Scientist: The target is the hydrogenase assembly chaperone HypC/HupF from Sutterellaceae: MCLAIPARITRVADDGRTAEADIGGIEKSIDVSLIDDPKPDDWVIVHVGFALNRISPEEAAETLKLINAEGGLS

The starting binder is an antibody Fv, numbered sequentially along each chain: VH: EVQLQQSGAELVKPGASVKLSCTASGFSIDNHFMHWVKQRPEKGLEWIGRIYPFDNLLKYDPKFQDKATITADTSSNTAYLQLSSLTSEDTAVYYCAGSEPPAMNYWGQGTTLTVSS VL: DIQMTQSPASLSASVGETVTITCRASGNIRYRLAWYQQKQGKSPQLLVYNADTLADGVPSRFSGSGSGTQYSLKINSLQPEDFGSYYCQHASADSGTFGGGTKLEIK

Co-folded model of the target and the binder:
Amino acid sequence: MCLAIPARITRVADDGRTAEADIGGIEKSIDVSLIDDPKPDDWVIVHVGFALNRISPEEAAETLKLINAEGGLS
Amino acid sequence: EVQLQQSGAELVKPGASVKLSCTASGFSIDNHFMHWVKQRPEKGLEWIGRIYPFDNLLKYDPKFQDKATITADTSSNTAYLQLSSLTSEDTAVYYCAGSEPPAMNYWGQGTTLTVSS
Amino acid sequence: DIQMTQSPASLSASVGETVTITCRASGNIRYRLAWYQQKQGKSPQLLVYNADTLADGVPSRFSGSGSGTQYSLKINSLQPEDFGSYYCQHASADSGTFGGGTKLEIK
């Protein structure tokens, strides 16, 4: 079962299609081609390697708290 | 084999509501964007909105926000479009489409809706 | 809201010719652009996504290009089966706005 996981964008590639993001303390490459105007420090929900939706930092913190209570990401 | 099978043609009176369906086979709608698109006779394509059923992420074009309601039922692998307060302007073919992110690459056959007095 | 202006509205060309259809966005969409073909009486089919990536099974005579607000679909060496309508789309999680379409007729 795949989880939708909050990630914080740290850098966006020049073409705006891929980004580096902090996912649970680990930096990974994600596809941001669905997100309009992605920027560093944006929070997104990631599923199957794709950013699906932008979320608030408050929503991200809430979601990460729930994930960590269930055994964590790392 | 991937398919989107849409419900049959509808003939309805002005003022009524209708609910159109789109059932996927060959993939789960739970992890796809499911879109609805309107095409009136001799007109182009108009995006109505979409749902990502896994966490019920909805988005509508503002033109349709008071006209359309998009839902999904992952247990039946079916997306729905409900149209309310029908007028002759709602007479169109309605397509469902599925996105395997980032591509919008699966299309249903279309459902013809006729709104006639 | 991003508006998509597509040109020309109709186009007539002979088999073997090369044609280009253009799409202008009202703001920078940074490659969030798809192209679709719709043959008469049929559902649309994806040709290009992310501005320049061909969908699976699409012949290499089709190509997409562009950046910012200006995008193009090029069809090299037109074939009889290329007759139909073509649509661009601002394609993202938050938007699906289509251009007005181009009807391509083969002489």

How does it sit?

Colleague: All the structures and binding effects here are computed predictions, not measurements. Heavy-chain Phe33, Tyr52, Phe54, Pro101 and Pro102 cover a largely hydrophobic patch formed by target Ala4, Leu34, His47, Phe50 and Leu52. The light chain meets the target's loops. Its Arg32 hydrogen-bonds to their backbone, its Asp52 forms a salt bridge with target Arg17, and its His90 and Ser92 hydrogen-bond to target Asp36.

Scientist: What does heavy-chain Pro101Tyr/light-chain Ala93Gly do?

Colleague: The modelled interface deteriorates sharply. Pro101, in CDR-H3, rests against target Leu34 and Phe50, while Ala93, in CDR-L3, touches Leu34 and shares a backbone hydrogen bond with it. The variant cannot be placed reliably. Both substitutions may loosen their loops, but their effects cannot be separated.

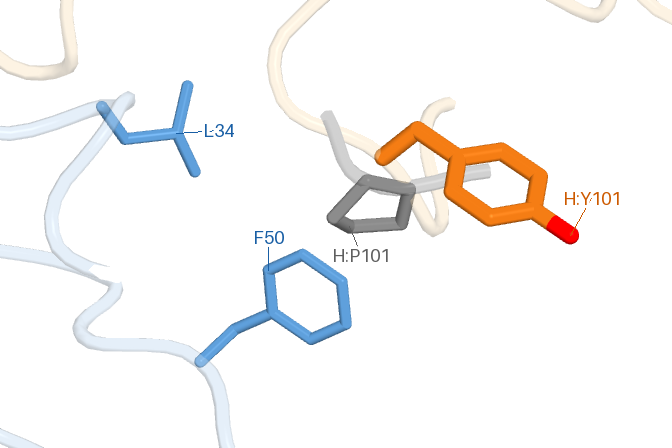
Heavy-chain Pro101Tyr beside target Leu34 and Phe50, with the old side chain gray, the new one orange and target residues blue. Only one of the repeated predictions is pictured each time, with dashes for its possible hydrogen bonds; some don't hold up in repeat predictions, and the text doesn't count them.

Scientist: And heavy-chain Leu57Ser/light-chain Asp94Phe?

Colleague: Again the modelled interface deteriorates badly. Leu57, in CDR-H2, only grazes target Asn53, and Asp94, in CDR-L3, lies near the like-charged target Asp36. Removing that charge might seem helpful, yet no dependable binding position emerges, and either substitution could be responsible.

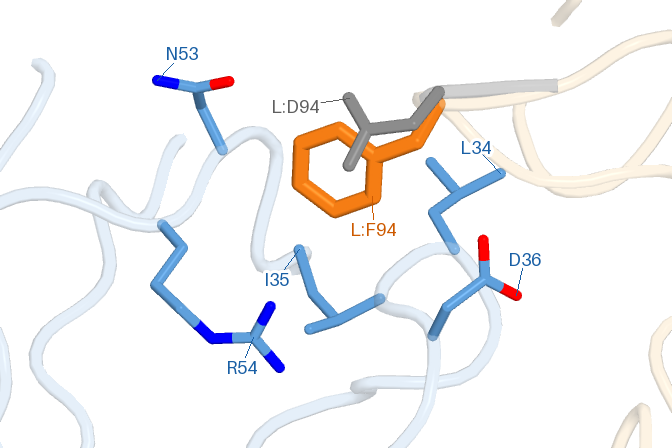
Light-chain Asp94Phe, laid onto the earlier pose, near target Asp36 and Asn53.

Scientist: What about light-chain Ala91Arg/Ser92Glu?

Colleague: The pair causes a large deterioration in the modelled interface, leaving the pose uncertain. Ala91 originally brushes target Ser33, and Ser92 hydrogen-bonds to target Asp36. Glutamate would face that aspartate with another negative charge, and arginine needs far more room than alanine, so both are plausible causes.

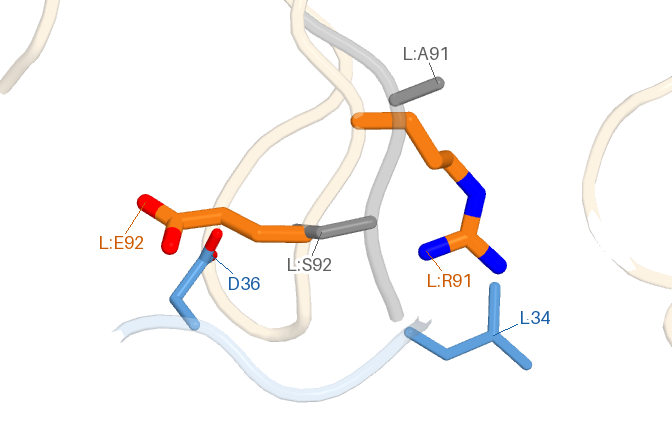
Light-chain Ala91Arg/Ser92Glu, laid onto the earlier pose, with target Leu34 and Asp36.

Scientist: How does heavy-chain Phe54Leu/Pro101His fare?

Colleague: The modelled interface plainly deteriorates. Phe54, in CDR-H2, lies against target Ala4, and Pro101 against target Leu34 and Phe50, but the new side chains cannot be located with confidence. Losing the aromatic ring could matter, as could putting polar histidine on a greasy surface.

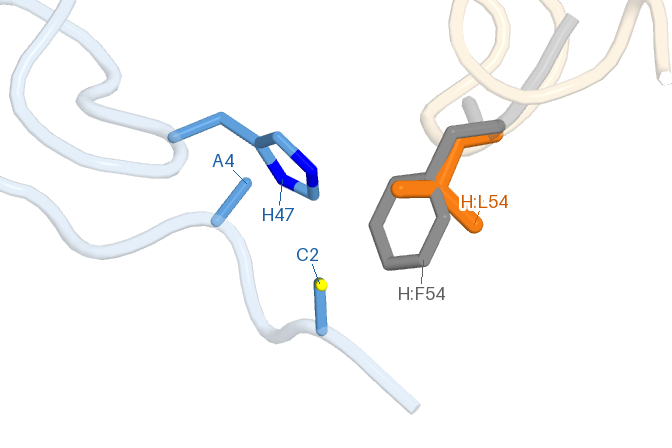
Heavy-chain Phe54Leu near target Cys2, Ala4 and His47.

Scientist: And heavy-chain His32Asn?

Colleague: The modelled interface is essentially unchanged. Neither residue at this CDR-H1 position makes lasting contact with the target, which probably explains the tolerance, although light-chain Tyr31 loses touch with target Arg17. The starting design remains the running best.

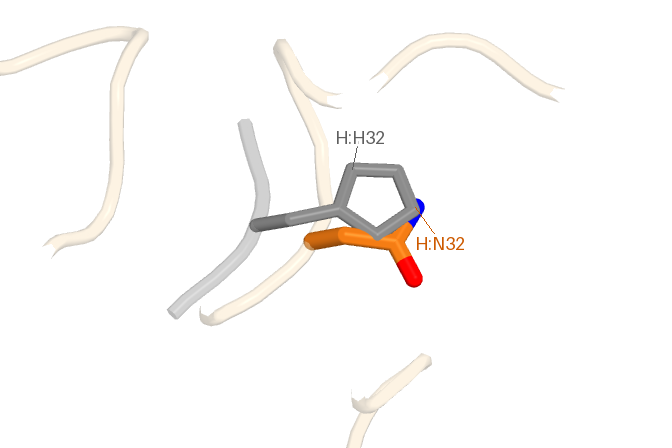
Heavy-chain His32Asn, with no target residue close enough to draw.

Scientist: What happens with light-chain Asp94Leu alone?

Colleague: The modelled interface deteriorates severely, and the pose becomes unreliable. Asp94's only apparent interaction is its closeness to the like-charged target Asp36, so the contacts do not explain this. Both designs with a hydrophobic residue here fare poorly, perhaps because aspartate helps shape CDR-L3.

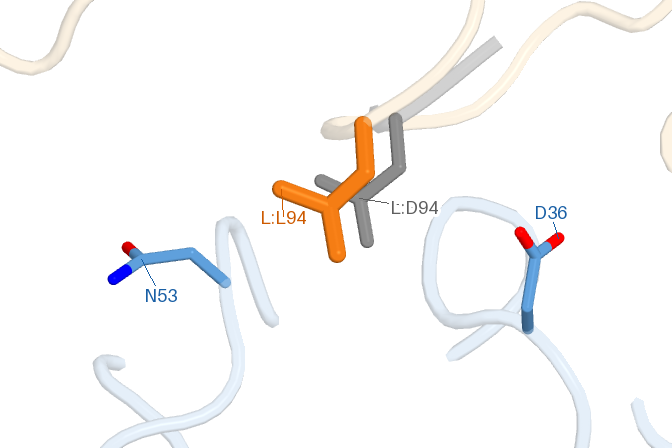
Light-chain Asp94Leu near target Asp36 and Asn53.

Scientist: What does heavy-chain Asp55Leu give?

Colleague: The modelled interface improves. Asp55, in CDR-H2, has no persistent partner, whereas leucine reaches target Ala4. A nonpolar side chain probably suits the edge of the hydrophobic patch better than an unpaired charge. This design becomes the running best.

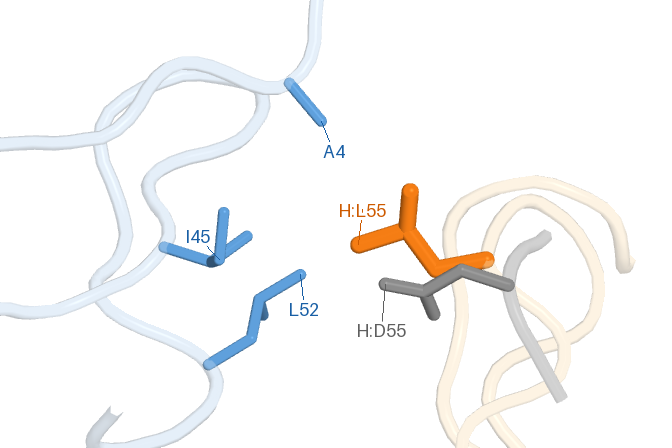
Heavy-chain Asp55Leu with target Ala4, Ile45 and Leu52.

Scientist: On that background, what about light-chain Arg32Lys?

Colleague: The modelled interface clearly deteriorates. Arg32, in CDR-L1, hydrogen-bonds to the backbone of target Gly16, Val32, Ser33 and Ile35. Lysine keeps the charge and gains contact with target Leu34, Ile35 and Asp36, but loses the Val32 bond. Arginine's broad guanidinium group seems better at bridging these backbone carbonyls.

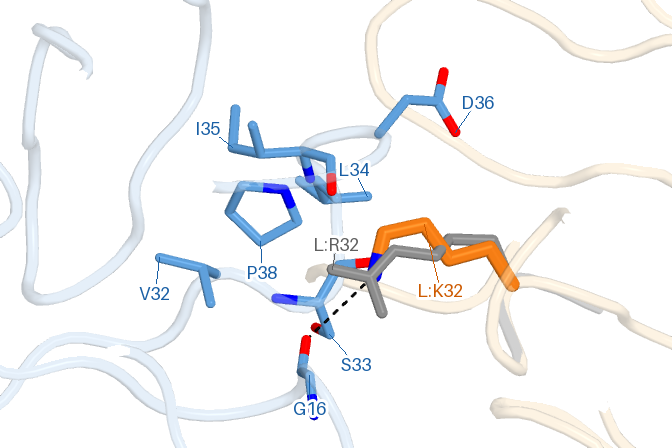
Light-chain Arg32Lys with target Gly16 and the stretch from Val32 to Asp36.

Scientist: And light-chain Arg32Leu?

Colleague: Here the modelled interface deteriorates drastically, with no trustworthy pose. Leucine's side chain cannot donate hydrogen bonds, so it would presumably leave the target carbonyls around Arg32 without a partner.

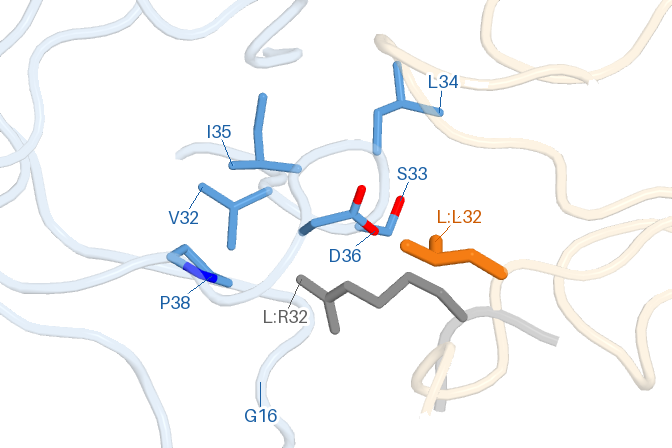
Light-chain Arg32Leu with target Gly16, Val32, Ser33 and Ile35.

Scientist: How about heavy-chain Phe54Tyr/Pro102Ile?

Colleague: Together they improve the modelled interface. Tyr54 keeps phenylalanine's contact with target His47, gives up target Ala4, and hydrogen-bonds to the backbone of target Cys2. Ile102, in CDR-H3, keeps proline's contacts with target Leu34 and Phe50 and adds Ser33. The new hydroxyl or the fuller hydrophobic coverage could account for the gain, and both substitutions join the running best.

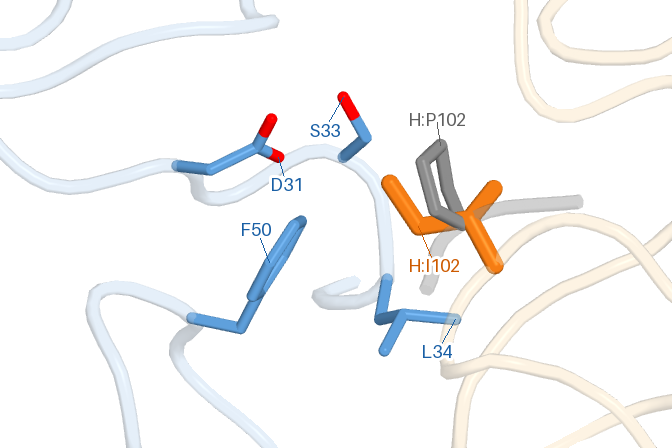
Heavy-chain Pro102Ile with target Ser33, Leu34 and Phe50.

Scientist: What does heavy-chain Phe33Leu do?

Colleague: It brings a clear improvement in the modelled interface. Phe33, in CDR-H1, leans on target Leu52, while leucine only skims target Leu34, Leu52 and Asn53. Heavy-chain Tyr52 and Tyr54 leave target His47, with Tyr52 losing its hydrogen bond and gaining target Ile45 and Asn53, and heavy-chain Asn31 now meets His47. The smaller side chain may let its neighbours settle differently. Leu33 is carried forward.

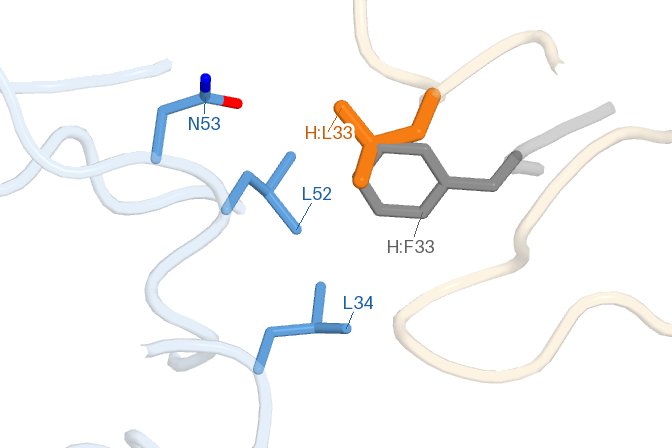
Heavy-chain Phe33Leu with target Leu34, Leu52 and Asn53.

Scientist: And light-chain Ala91Val?

Colleague: The modelled interface deteriorates steeply. Alanine lightly touches target Ser33 and Leu34, and valine only Ser33. Elsewhere, light-chain Asn50 loses a hydrogen bond to target Ser33, and heavy-chain Tyr52 loses target Asn53. As with the earlier arginine, extra bulk here may disturb the surrounding loops.

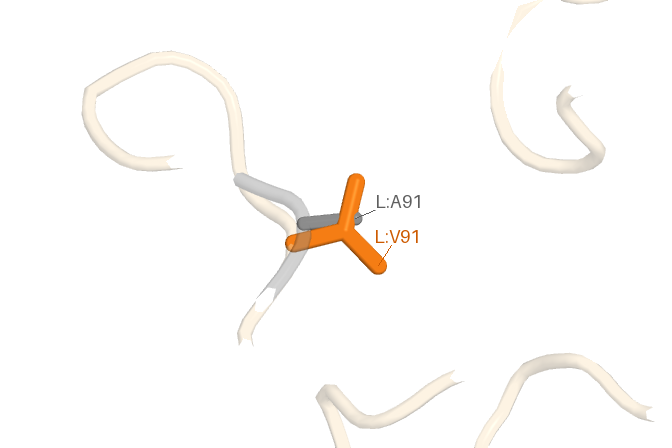
Light-chain Ala91Val, with no target residue near enough to show.

Scientist: What comes of heavy-chain Ser99Ala/light-chain Ala93Ser?

Colleague: The modelled interface improves, making this the running best. Heavy-chain position 99, in CDR-H3, has no stable target contact either way. Ser93 keeps the backbone-to-backbone bond with target Leu34, adds a side-chain hydrogen bond to that backbone, and touches target Asn53. Light-chain Asn50 also regains a backbone bond with target Arg17. The serine offers the more visible explanation, but Ala99 could contribute indirectly.

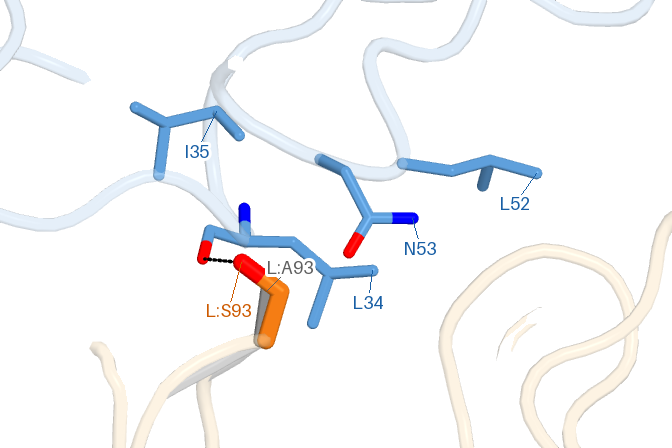
Light-chain Ala93Ser with target Leu34, Ile35 and Asn53.

Scientist: What about light-chain Arg32Tyr?

Colleague: A large deterioration of the modelled interface follows, and the binder's position is unresolved. Tyrosine can donate a hydrogen bond, but a lone hydroxyl on a rigid ring probably cannot reproduce arginine's network with target Gly16, Val32, Ser33 and Ile35.

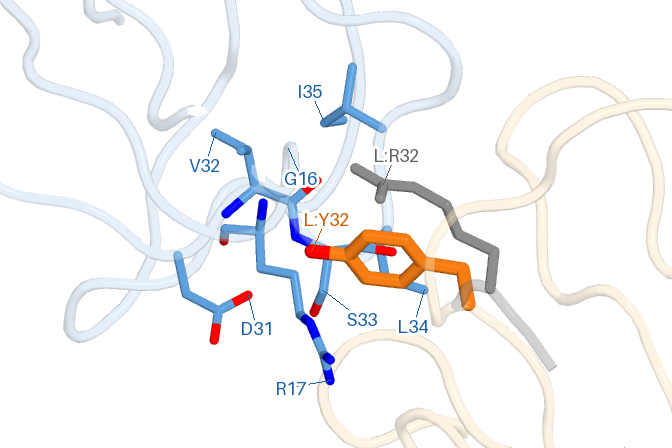
Light-chain Arg32Tyr, laid onto the earlier pose, with target Gly16, Val32, Ser33 and Ile35.

Scientist: And going back to the starting residues with heavy-chain Leu55Asp/light-chain Ser93Ala?

Colleague: The modelled interface deteriorates greatly, without a credible pose. The reversal removes Leu55, which by now rests on target Ile45, and the Ser93 hydroxyl that bonds to target Leu34. Their shares cannot be separated. Since the starting design does dock with aspartate and alanine, the intervening substitutions may have made these positions more important.

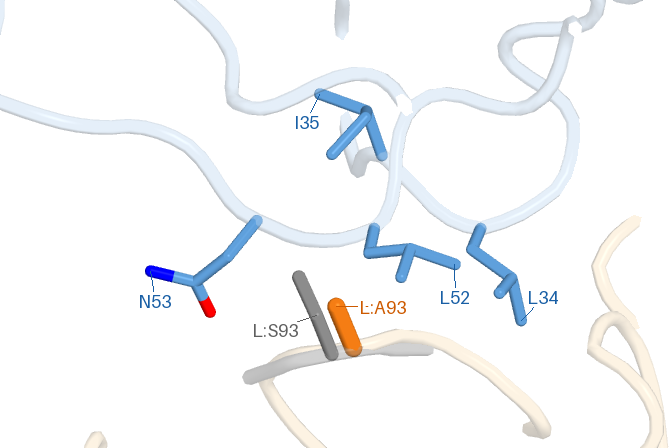
Light-chain Ser93Ala with target Leu34, Ile35 and Asn53.

Scientist: How does heavy-chain Tyr52Arg turn out?

Colleague: The modelled interface deteriorates heavily. Tyr52, in CDR-H2, covers target Ile45, Leu52 and Asn53. Arginine loses Ile45 but hydrogen-bonds to Asn53 and the Leu52 backbone, and heavy-chain Tyr54 and light-chain Ser93 gain bonds too. However, heavy-chain Asn31 leaves target His47, and light-chain Asn50 loses its bonds to target Arg17 and Ser33. The new bonds apparently cannot make up for those losses and a charge on the hydrophobic patch.

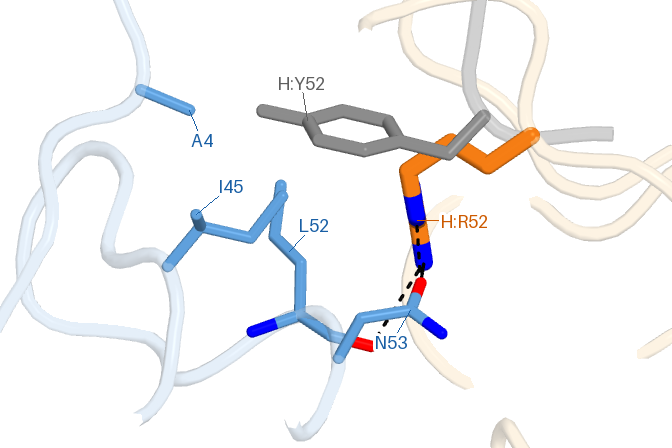
Heavy-chain Tyr52Arg with target Ile45, Leu52 and Asn53.

Scientist: And heavy-chain Arg50Asp?

Colleague: The modelled interface plainly deteriorates. Arg50, in CDR-H2, hydrogen-bonds to target Asn53, while the shorter aspartate makes no sustained contact. Heavy-chain Tyr52 and light-chain Ser93 also lose Asn53, and Ser93 loses its side-chain bond to target Leu34. Arginine may therefore help organize this area.

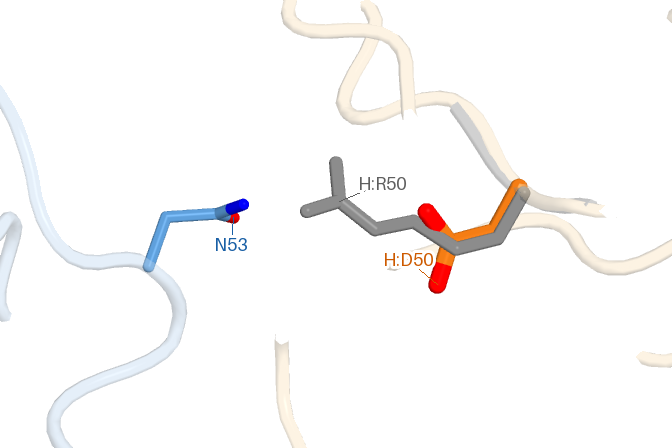
Heavy-chain Arg50Asp with target Asn53.

Scientist: Which design is best overall?

Colleague: The one combining heavy-chain Phe33Leu/Phe54Tyr/Asp55Leu/Ser99Ala/Pro102Ile with light-chain Ala93Ser. Its modelled interface is confidently placed and greatly improved over the start.

Its sequences are: VH: EVQLQQSGAELVKPGASVKLSCTASGFSIDNHLMHWVKQRPEKGLEWIGRIYPYLNLLKYDPKFQDKATITADTSSNTAYLQLSSLTSEDTAVYYCAGAEPIAMNYWGQGTTLTVSS VL: DIQMTQSPASLSASVGETVTITCRASGNIRYRLAWYQQKQGKSPQLLVYNADTLADGVPSRFSGSGSGTQYSLKINSLQPEDFGSYYCQHASSDSGTFGGGTKLEIK

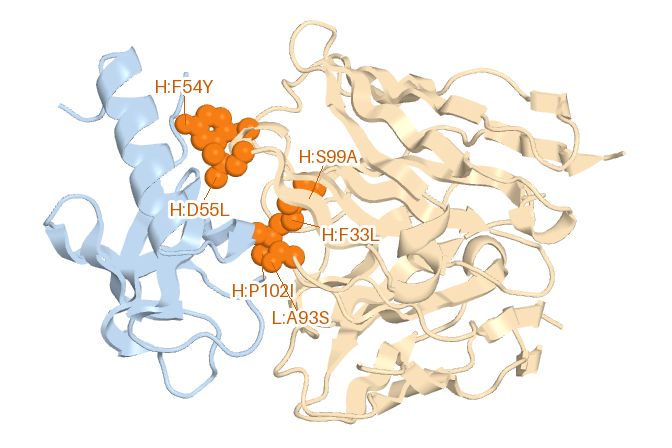
The whole final complex, with the target pale blue, the binder pale orange and side chains that differ from the start as orange spheres.

Scientist: So what does this target want from a binder?

Colleague: Along the target's loops, the predictions favor well-placed hydrogen bonds. Light-chain Arg32 outperforms lysine, leucine and tyrosine against the backbone there. The best design also pairs light-chain Ser93 with target Leu34, His90 and Ser92 with target Asp36, and Asn50 and Asp52 with target Arg17.

Over target Ala4, Leu34, Ile45, Phe50 and Leu52, they favor aromatic and aliphatic side chains: heavy-chain Tyr52, Tyr54, Leu55, Pro101 and Ile102, though positions 54, 101 and 102 change only in paired substitutions. Alongside these, they prefer leucine to phenylalanine at heavy-chain 33, and heavy-chain Arg50 reaching target Asn53.

They disfavor charge at heavy-chain 52 or 55, aspartate at heavy-chain 50, extra bulk at light-chain 91, and hydrophobic replacements for light-chain Asp94, despite its like-charged neighbour.